Side-chain changes in an antibody Fv directed at SD-repeat containing protein B domain-containing protein

The target is SD-repeat containing protein B domain-containing protein, or possibly one domain of it: MRAHLMALAALALAISPALSAGRKGTRFWNLTGAELNQVRLAPAGTTQWGRNQCENDRDGTVDFDERLQVTDVQPGVYDVQVRDVSGRTCLAHNVTVKEGEVFAVHERDLTNCSK

The starting antibody Fv is: VH: EVQLVQSGAEVKKPGSSVKVSCKASGYTFNAKLMHWVRQAPGQGLEWIGEIRIKNGKPNYNQKFKDRATLTVDKSTSTAYMELSSLRSEDTAVYYCARNDLRDKSSGAMDIWGQGTLVTVSS VL: DIQMTQSPSSVSASVGDRVTITCKASQGVSYYFAWYQQKPGKSPKLLIYADGYLASGVPSRFSDSGSGTDFTLTISSLQPEDFATYFCQQFKWSTITFGGGTKVEIK

In silico complex, binder last:
């Protein structure tokens, strides 16, 4: 069965671990330390706020250290408005968003916080 | 050890109710969701619903919304599923499962209970 | 509700074979997708989820591919412990649904 062993060797050369990165979406990583029920993006320096990206999630929030799918957002530089479940609303400025990549907001990035 | 430990098997008559418990240990009982899934003998998996741990808000598969009740008791780290008006087709293994904590994919179930067999017969 | 159509319903294969299992969603689910393994008498075990992330302890011979509505689970070199039923799952839409399962039998 030498031909079958040669076919197996050819199969082994054709077998590579499939990288799953091809299904990745653009994702927001919540590193603010609070559960957020609002994440909106506007092109940096504008007031053209997009829709609440938390609506992409089935339960409507993104907790600390979780990632949220972001949709209908072109690559670019954005200001990010967040609201946590306690009612605190803050801004993070000049956040770079690239297609299919994770972008984060840390608690230290937050400014203009108000209730 | 992260675990979900369910209550034992039950034999029920048609028309009665069953309440299955699911006790969490080995992690902070603060996962966003606890799911309930059943599997009839020789069949696939069927989602019953989920409950948001922080506020006890359930979300049901429409098929079960009139008969299923999901609750949580945060003080004992225990979730419950009650199914009423039992029929023979409700005979199944019932699982609790928590959502994955590392990703906002609240539907992916990374830890499952051992299952509770509920047999409905006359 | 989203129908998840899984094929084949069963497959017989030898140790060392490459096994592929397909799953088709009736609407786009993309990132909101997972694969599970269930051995007889045991609870389902998460294998791959979301953007193809392998769950803890899952061997690298398991992988998936696909996007939108069409997904494929691959076992690159079947081992005796891979005898099980495999399920796909979507969790994009309000009601979570699973595929009907694929039973992998060792010849």
């Amino acid at each position: 069965m030498r031909a079958h062993l040669m076919a197996l060797a050819a199969l082994a050369l054709a077998i590579s671990p499939a990288l799953s990165a091809g299904r990745k979406g653009t994702r927001f990583w919540n590193l603010t330390g609070a559960e957020l029920n609002q994440v909106r993006l506007a092109p940096a320096g504008t007031t053209q706020w997009g829709r609440n990206q938390c609506e992409n999630d089935r339960d409507g929030t993104v907790d600390f250290d979780e990632r949220l799918q972001v949709t209908d957002v072109q690559p670019g530089v954005y200001d990010v408005q967040v609201r946590d479940v306690s009612g605190r609303t803050c801004l993070a400025h000049n956040v770079t968003v690239k297609e299919g990549e994770v972008f984060a907001v840390h608690e230290r990035d937050l400014t203009n916080c108000s209730k | 050890e992260v675990q979900l430990v369910q209550s034992g098997a039950e034999v029920k008559k048609p028309g009665s109710s069953v309440k299955v418990s699911c006790k969490a240990s080995g992690y902070t009982f603060n996962a966003k969701l606890m799911h309930w899934v059943r599997q009839a003998p020789g069949q696939g998996l069927e989602w019953i619903g989920e409950i948001r741990i922080k506020n006890g808000k359930p979300n049901y598969n429409q098929k079960f919304k009139d008969r299923a009740t999901l609750t949580v008791d945060k003080s004992t780290s225990t979730a419950y599923m009650e199914l009423s008006s039992l029929r023979s087709e409700d005979t199944a293994v019932y699982y609790c499962a928590r959502n994955d904590l590392r990703d906002k994919s609240s539907g992916a179930m990374d830890i499952w209970g051992q299952g509770t067999l509920v047999t409905v017969s006359s | 509700d989203i129908q998840m159509t899984q094929s084949p319903s069963s497959v017989s294969a030898s140790v060392g074979d490459r096994v592929t299992i397909t799953c088709k969603a009736s609407q786009g689910v993309s990132y909101y997708f997972a694969w599970y393994q269930q051995k007889p008498g045991k609870s389902p075990k998460l294998l791959i989820y979301a953007d193809g992330y392998l769950a803890s302890g899952v061997p690298s011979r398991f992988s998936d591919s696909g996007s939108g509505t069409d997904f494929t689970l691959t076992i690159s070199s079947l081992q005796p412990e891979d005898f099980a039923t495999y399920f796909c799952q979507q969790f994009k839409w309000s009601t979570i649904t699973f595929g009907g399962g694929t039973k992998v039998e060792i010849k």

The site spans mainly loops and strands of the target, where acidic Asp57, Asp59, Asp65 and Glu66 are interspersed with Arg58 and Arg67, and Arg23, Lys24 and Arg27 form a basic group. All structures and binding effects described here are inferred by computation, not measured. Numbering is sequential along each chain, and each variant derives from the best design so far, called the template.

1. The first variant combines heavy-chain Lys104→Leu with light-chain Asp51→Gly. The lysine forms salt bridges with target Asp57, Asp59 and Glu66, and the aspartate rests against target Lys24. The pair is expected to enhance affinity and becomes the template. Leucine lies against target Arg27 and Gln69, while light-chain Tyr31 gains contact with target Arg23 and Gly25. Either change could be compensating for the other.

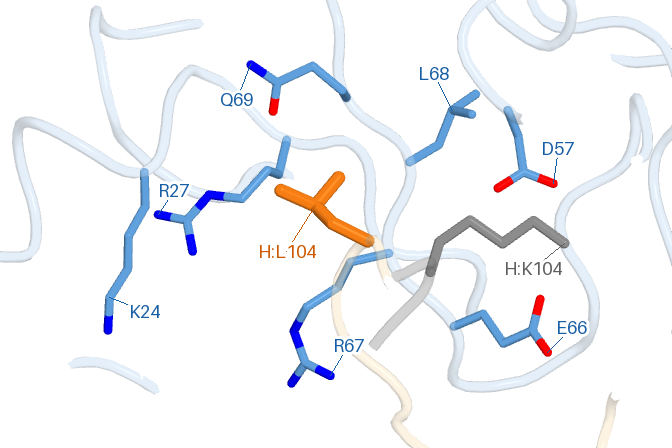
Heavy-chain Lys104→Leu near target Arg27, Asp57, Glu66 and Gln69, with the old side chain gray, the new orange and target residues blue. Here and below, any dashes link polar atoms that lie close in one sampled model; the description keeps to bonds found in a majority of the models.

2. Heavy-chain Arg102→Lys accompanies light-chain Gly51→Gln and Trp93→Ile. On the target, the arginine pairs with Asp65, the glycine grazes Arg23 and Lys24, and the tryptophan backbone hydrogen-bonds to Arg58. Predicted affinity rises, and all three are carried forward. The Asp65 and Arg58 interactions persist, lysine adds contact with target Glu66, and glutamine packs against and hydrogen-bonds to Arg23. These additions plausibly help, though their shares are unresolved.

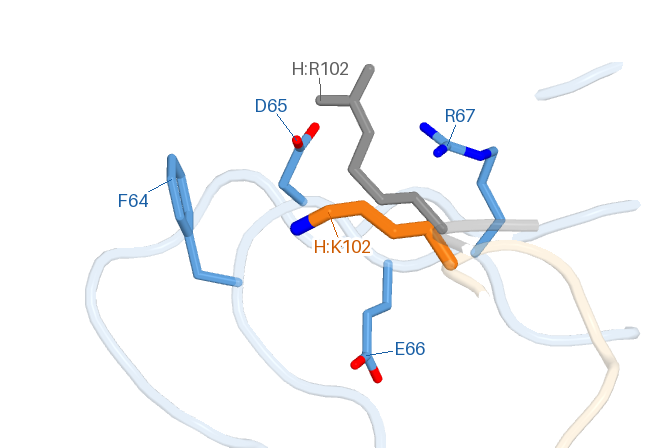
Heavy-chain Arg102→Lys beside target Asp65, Glu66 and Arg67.

3. This variant carries heavy-chain Lys32→Arg and Ser105→Asn with light-chain Tyr32→Asn. The lysine bridges target Asp57, Asp59 and Glu66, the serine brushes Asp57, and the tyrosine leans on target Gln69. The combination is expected to reduce affinity. Arginine keeps the salt bridges but loses a hydrogen bond to the target Thr61 backbone, and the Gln69 packing fades. A new bond from heavy-chain Asn105 to target Asn56 apparently cannot compensate.

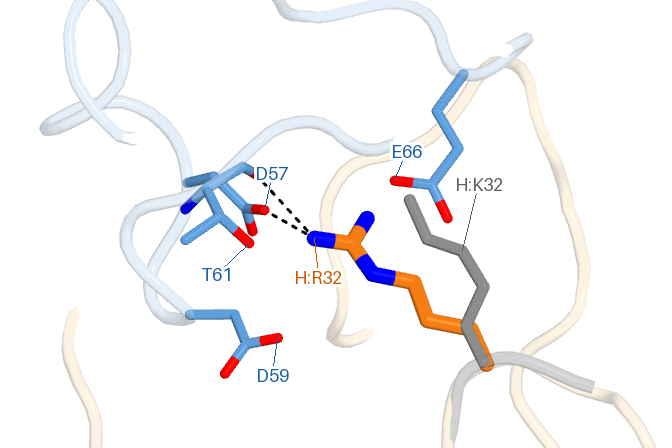
Heavy-chain Lys32→Arg near target Asp57, Asp59, Thr61 and Glu66, with the template overlaid on the variant's pose.

4. Heavy-chain Lys102→Arg alone replaces a residue that pairs with target Asp65 and touches Glu66. Lower affinity is expected, so lysine stays. Arginine pairs with Glu66 instead, suggesting that the compact amine suits Asp65 better than a broad guanidinium group does.

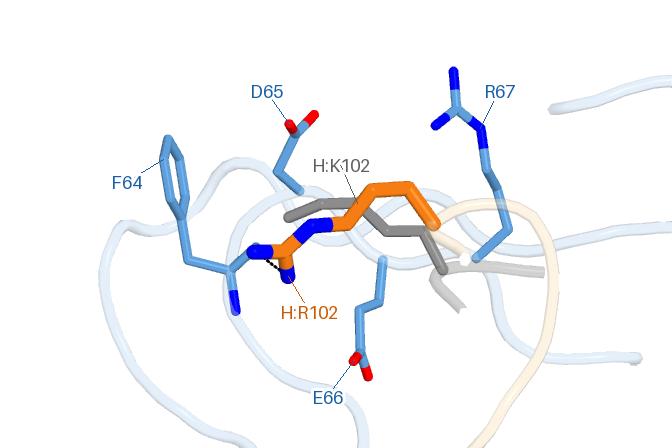
Heavy-chain Lys102→Arg with target Phe64, Asp65, Glu66 and Arg67.

5. Heavy-chain Asp103→Gly and Gly107→Arg join light-chain Tyr53→Glu. On the target, the aspartate pairs with Arg67, the glycine skims Arg58, and the tyrosine contacts Lys24 and Arg27. The changes are expected to reduce affinity greatly. No reliable binding pose emerges; a bulky cation beside Arg58, a looser loop and lost aromatic packing are all possible causes.

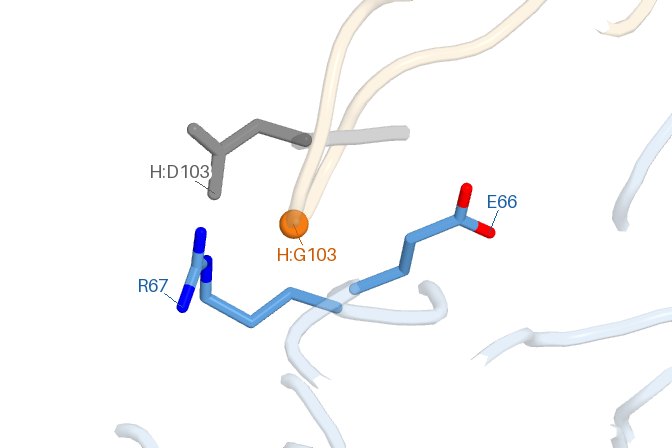
Heavy-chain Asp103→Gly near target Glu66 and Arg67, overlaid on the template's pose.

6. Light-chain Gly52→Trp enlarges a residue in marginal contact with target Arg23 and Lys24. Modelled affinity falls. The indole settles against Arg23, but the backbone of neighbouring light-chain Gln51 loses its bond to that residue, so the added bulk may disturb the loop.

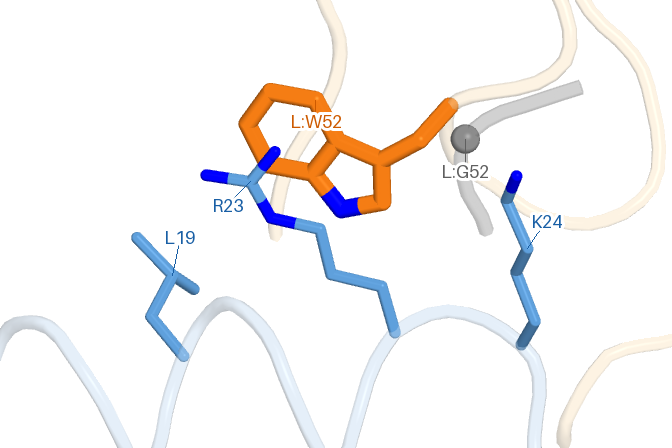
Light-chain Gly52→Trp beside target Leu19, Arg23 and Lys24.

7. Heavy-chain Leu33→Gly is paired with light-chain Tyr31→Leu. The original leucine lightly touches target Arg58 and Asp59, while the tyrosine covers target Lys24, Gly25 and Gln69. Together they are expected to reduce affinity, and the template stands. Glycine makes no lasting contact and the new leucine only grazes the tyrosine's partners, making lost packing a likely cause.

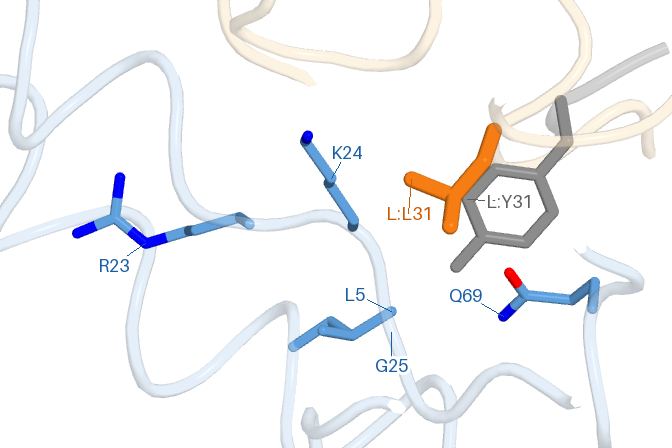
Light-chain Tyr31→Leu with target Arg23, Lys24, Gly25 and Gln69.

8. Heavy-chain Leu104→Lys exchanges a side chain lying against target Arg27, Leu68 and Gln69. The change is expected to enhance affinity and enters the template. Lysine forms salt bridges with target Asp59 and Glu66 and hydrogen-bonds to the target backbone at Thr61 and Arg67. This acidic site appears to prefer a cation, so the first variant's gain probably came from its light-chain change.

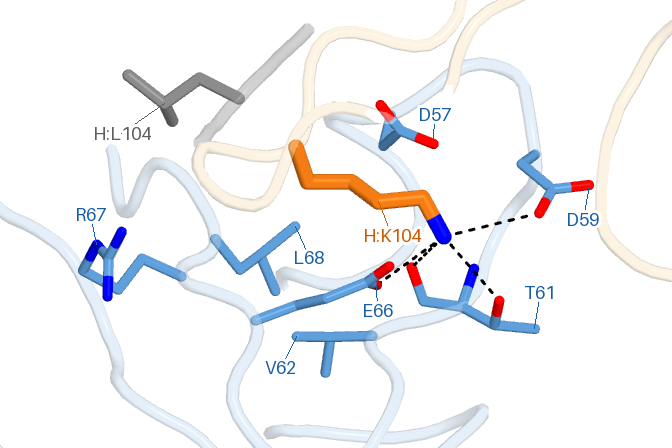
Heavy-chain Leu104→Lys among target Asp57, Asp59, Thr61, Glu66 and Arg67.

9. Heavy-chain Ser106→Asn alters a residue that touches target Arg58 and bonds to target Asp57 through both backbone and hydroxyl. A reduction in affinity is predicted. Asparagine bonds to target Asp57 and Asp59, but the backbone bond disappears, perhaps because the larger side chain prevents close approach.

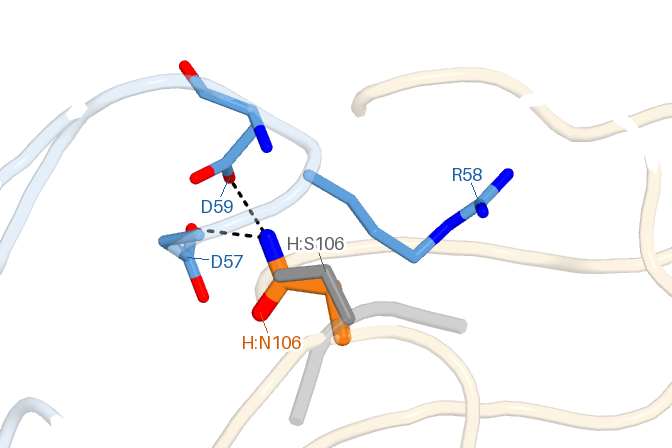
Heavy-chain Ser106→Asn beside target Asp57, Arg58 and Asp59.

10. Heavy-chain Lys102→Arg again replaces the partner of target Asp65, now with heavy-chain Lys104 present. It is expected to reduce affinity sharply. The pose shifts, and salt bridges are lost from heavy-chain positions 102, 32 and 103 to target Asp65, Glu66 and Arg67, respectively. Arginine seems hard to accommodate within this charged network.

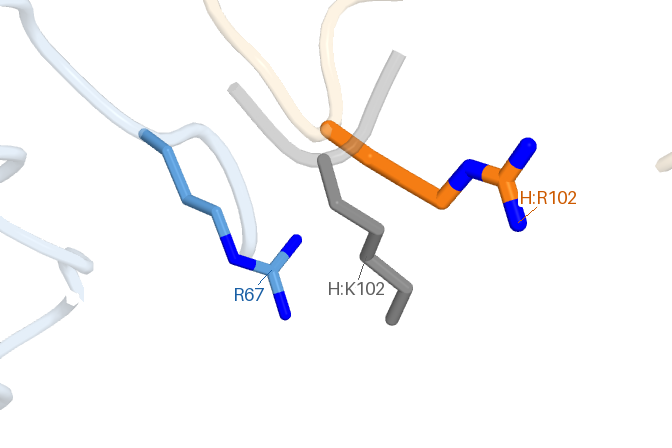
Heavy-chain Lys102→Arg near target Arg67, with the template overlaid on the variant's pose.

11. Heavy-chain Arg52→His and Ser106→Arg replace residues that hydrogen-bond to the target, at the Asp59 backbone and at Asp57 respectively. Expected affinity declines, and neither is kept. The new arginine pairs with target Asp59 and Glu66 but gives up the Asp57 bonds, while histidine scarcely reaches Asp59. The added salt bridges apparently do not repay these losses.

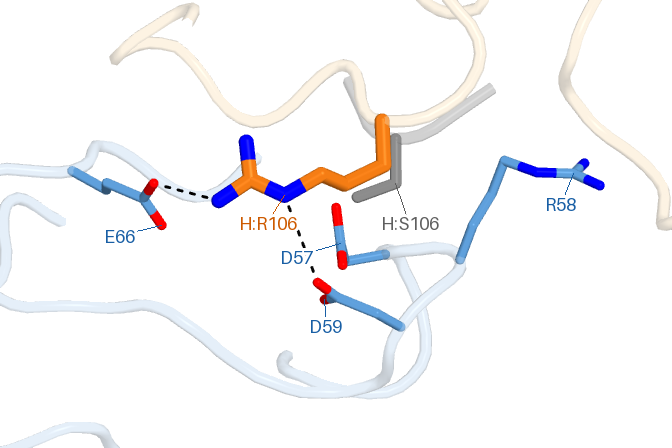
Heavy-chain Ser106→Arg with target Asp57, Arg58, Asp59 and Glu66.

12. Here heavy-chain Leu101→Gly accompanies heavy-chain Ser106→Arg. The leucine only brushes target Glu66, whereas the serine holds target Asp57. A large loss of affinity is expected, and the Fv cannot be placed with confidence. Since the preceding variant retains a pose with the same arginine, suspicion falls on the glycine or on the combination.

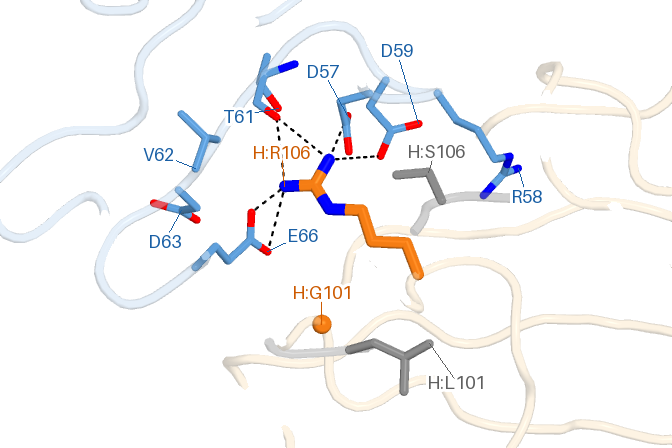
Heavy-chain Ser106→Arg and Leu101→Gly near target Asp57, Asp59 and Glu66.

13. Heavy-chain Asp103→Gln removes the charge from a salt-bridge partner of target Arg67. This is expected to enhance affinity, and the variant becomes the template. Glutamine packs against target Arg27 and Arg67, although light-chain Tyr53 loses its bond to Arg27. A longer, neutral side chain may fit these arginines well enough to outweigh an ion pair.

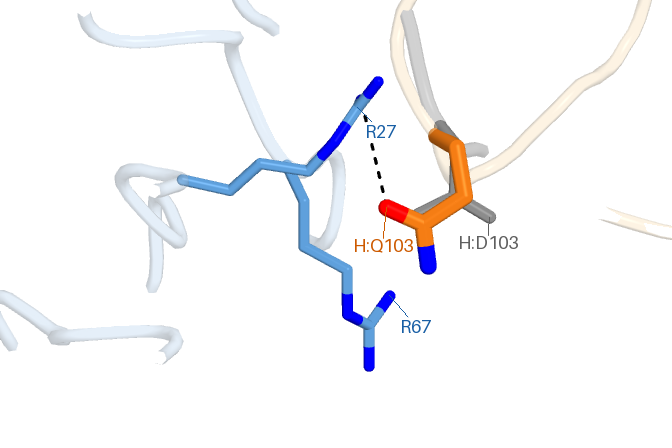
Heavy-chain Asp103→Gln with target Arg27 and Arg67.

14. Heavy-chain Ser106→Asn is repeated on this template, where serine still bonds to target Asp57. Predicted affinity drops steeply. Asparagine now makes no persistent target contact, and heavy-chain Gln103 parts from target Arg27, again suggesting that serine helps seat the loop.

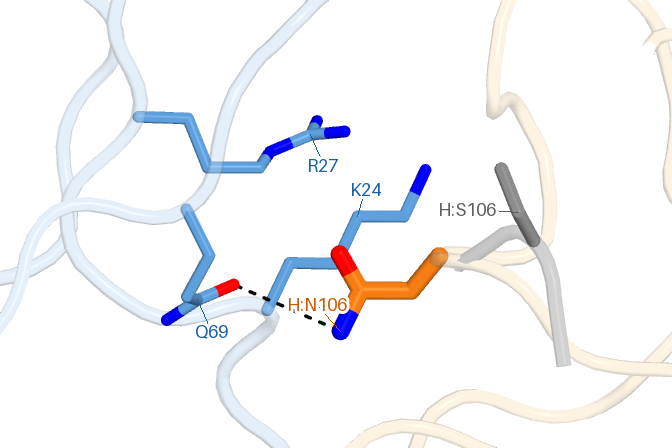
Heavy-chain Ser106→Asn with target Lys24, Arg27 and Gln69, the template overlaid on the variant's pose.

15. Heavy-chain Leu101→Asp changes a residue in slight contact with target Glu66. It is expected to reduce affinity severely, and no dependable pose results. So small a contact does not explain the loss; leucine may support the loop's shape, or the acidic target surface may repel aspartate.

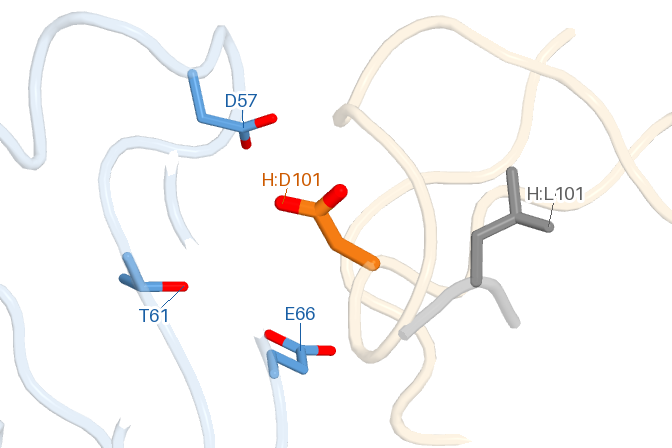
Heavy-chain Leu101→Asp near target Asp57, Thr61 and Glu66, overlaid on the template's pose.

16. Heavy-chain Glu50→Gln neutralizes the salt-bridge partner of target Arg58. Much lower affinity is expected, leaving the template unchanged. The binding pose becomes uncertain, and because glutamine nearly matches glutamate in size, the missing charge is the likely cause.

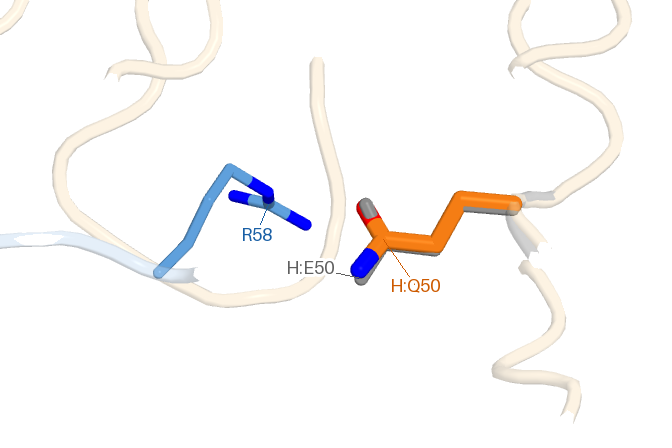
Heavy-chain Glu50→Gln beside target Arg58, overlaid on the template's pose.

The best design is variant 13, with predicted affinity far above that of the start. It carries heavy-chain Arg102→Lys and Asp103→Gln with light-chain Asp51→Gln and Trp93→Ile: VH: EVQLVQSGAEVKKPGSSVKVSCKASGYTFNAKLMHWVRQAPGQGLEWIGEIRIKNGKPNYNQKFKDRATLTVDKSTSTAYMELSSLRSEDTAVYYCARNDLKQKSSGAMDIWGQGTLVTVSS VL: DIQMTQSPSSVSASVGDRVTITCKASQGVSYYFAWYQQKPGKSPKLLIYAQGYLASGVPSRFSDSGSGTDFTLTISSLQPEDFATYFCQQFKISTITFGGGTKVEIK

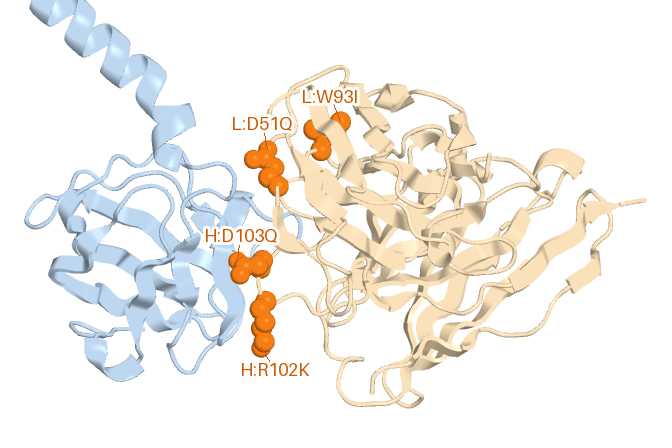
The final complex, with the target pale blue, the binder pale orange and side chains that differ from the start as orange spheres.

The predictions favor an interface centred on the third heavy-chain binding loop. Heavy-chain Lys102 pairs with target Asp65, and heavy-chain Lys104 with target Asp59 and Glu66, while both bond backbone to backbone with target Arg67. In the same loop they favor leucine at 101, neutral glutamine at 103 against target Arg27 and Arg67, and small, polar serine at 106 against target Asp57. Target Arg58 is best met by an acid at heavy-chain 50, alongside backbone bonds from light-chain 91, 93 and 94.

On less direct evidence, the predictions also favor light-chain Gln51 against target Arg23 and tyrosines at light-chain 31, 32 and 53. They disfavor tryptophan at light-chain 52 and, in the heavy chain, arginine at 102, larger residues at 106, aspartate at 101 and loss of the charge at 50.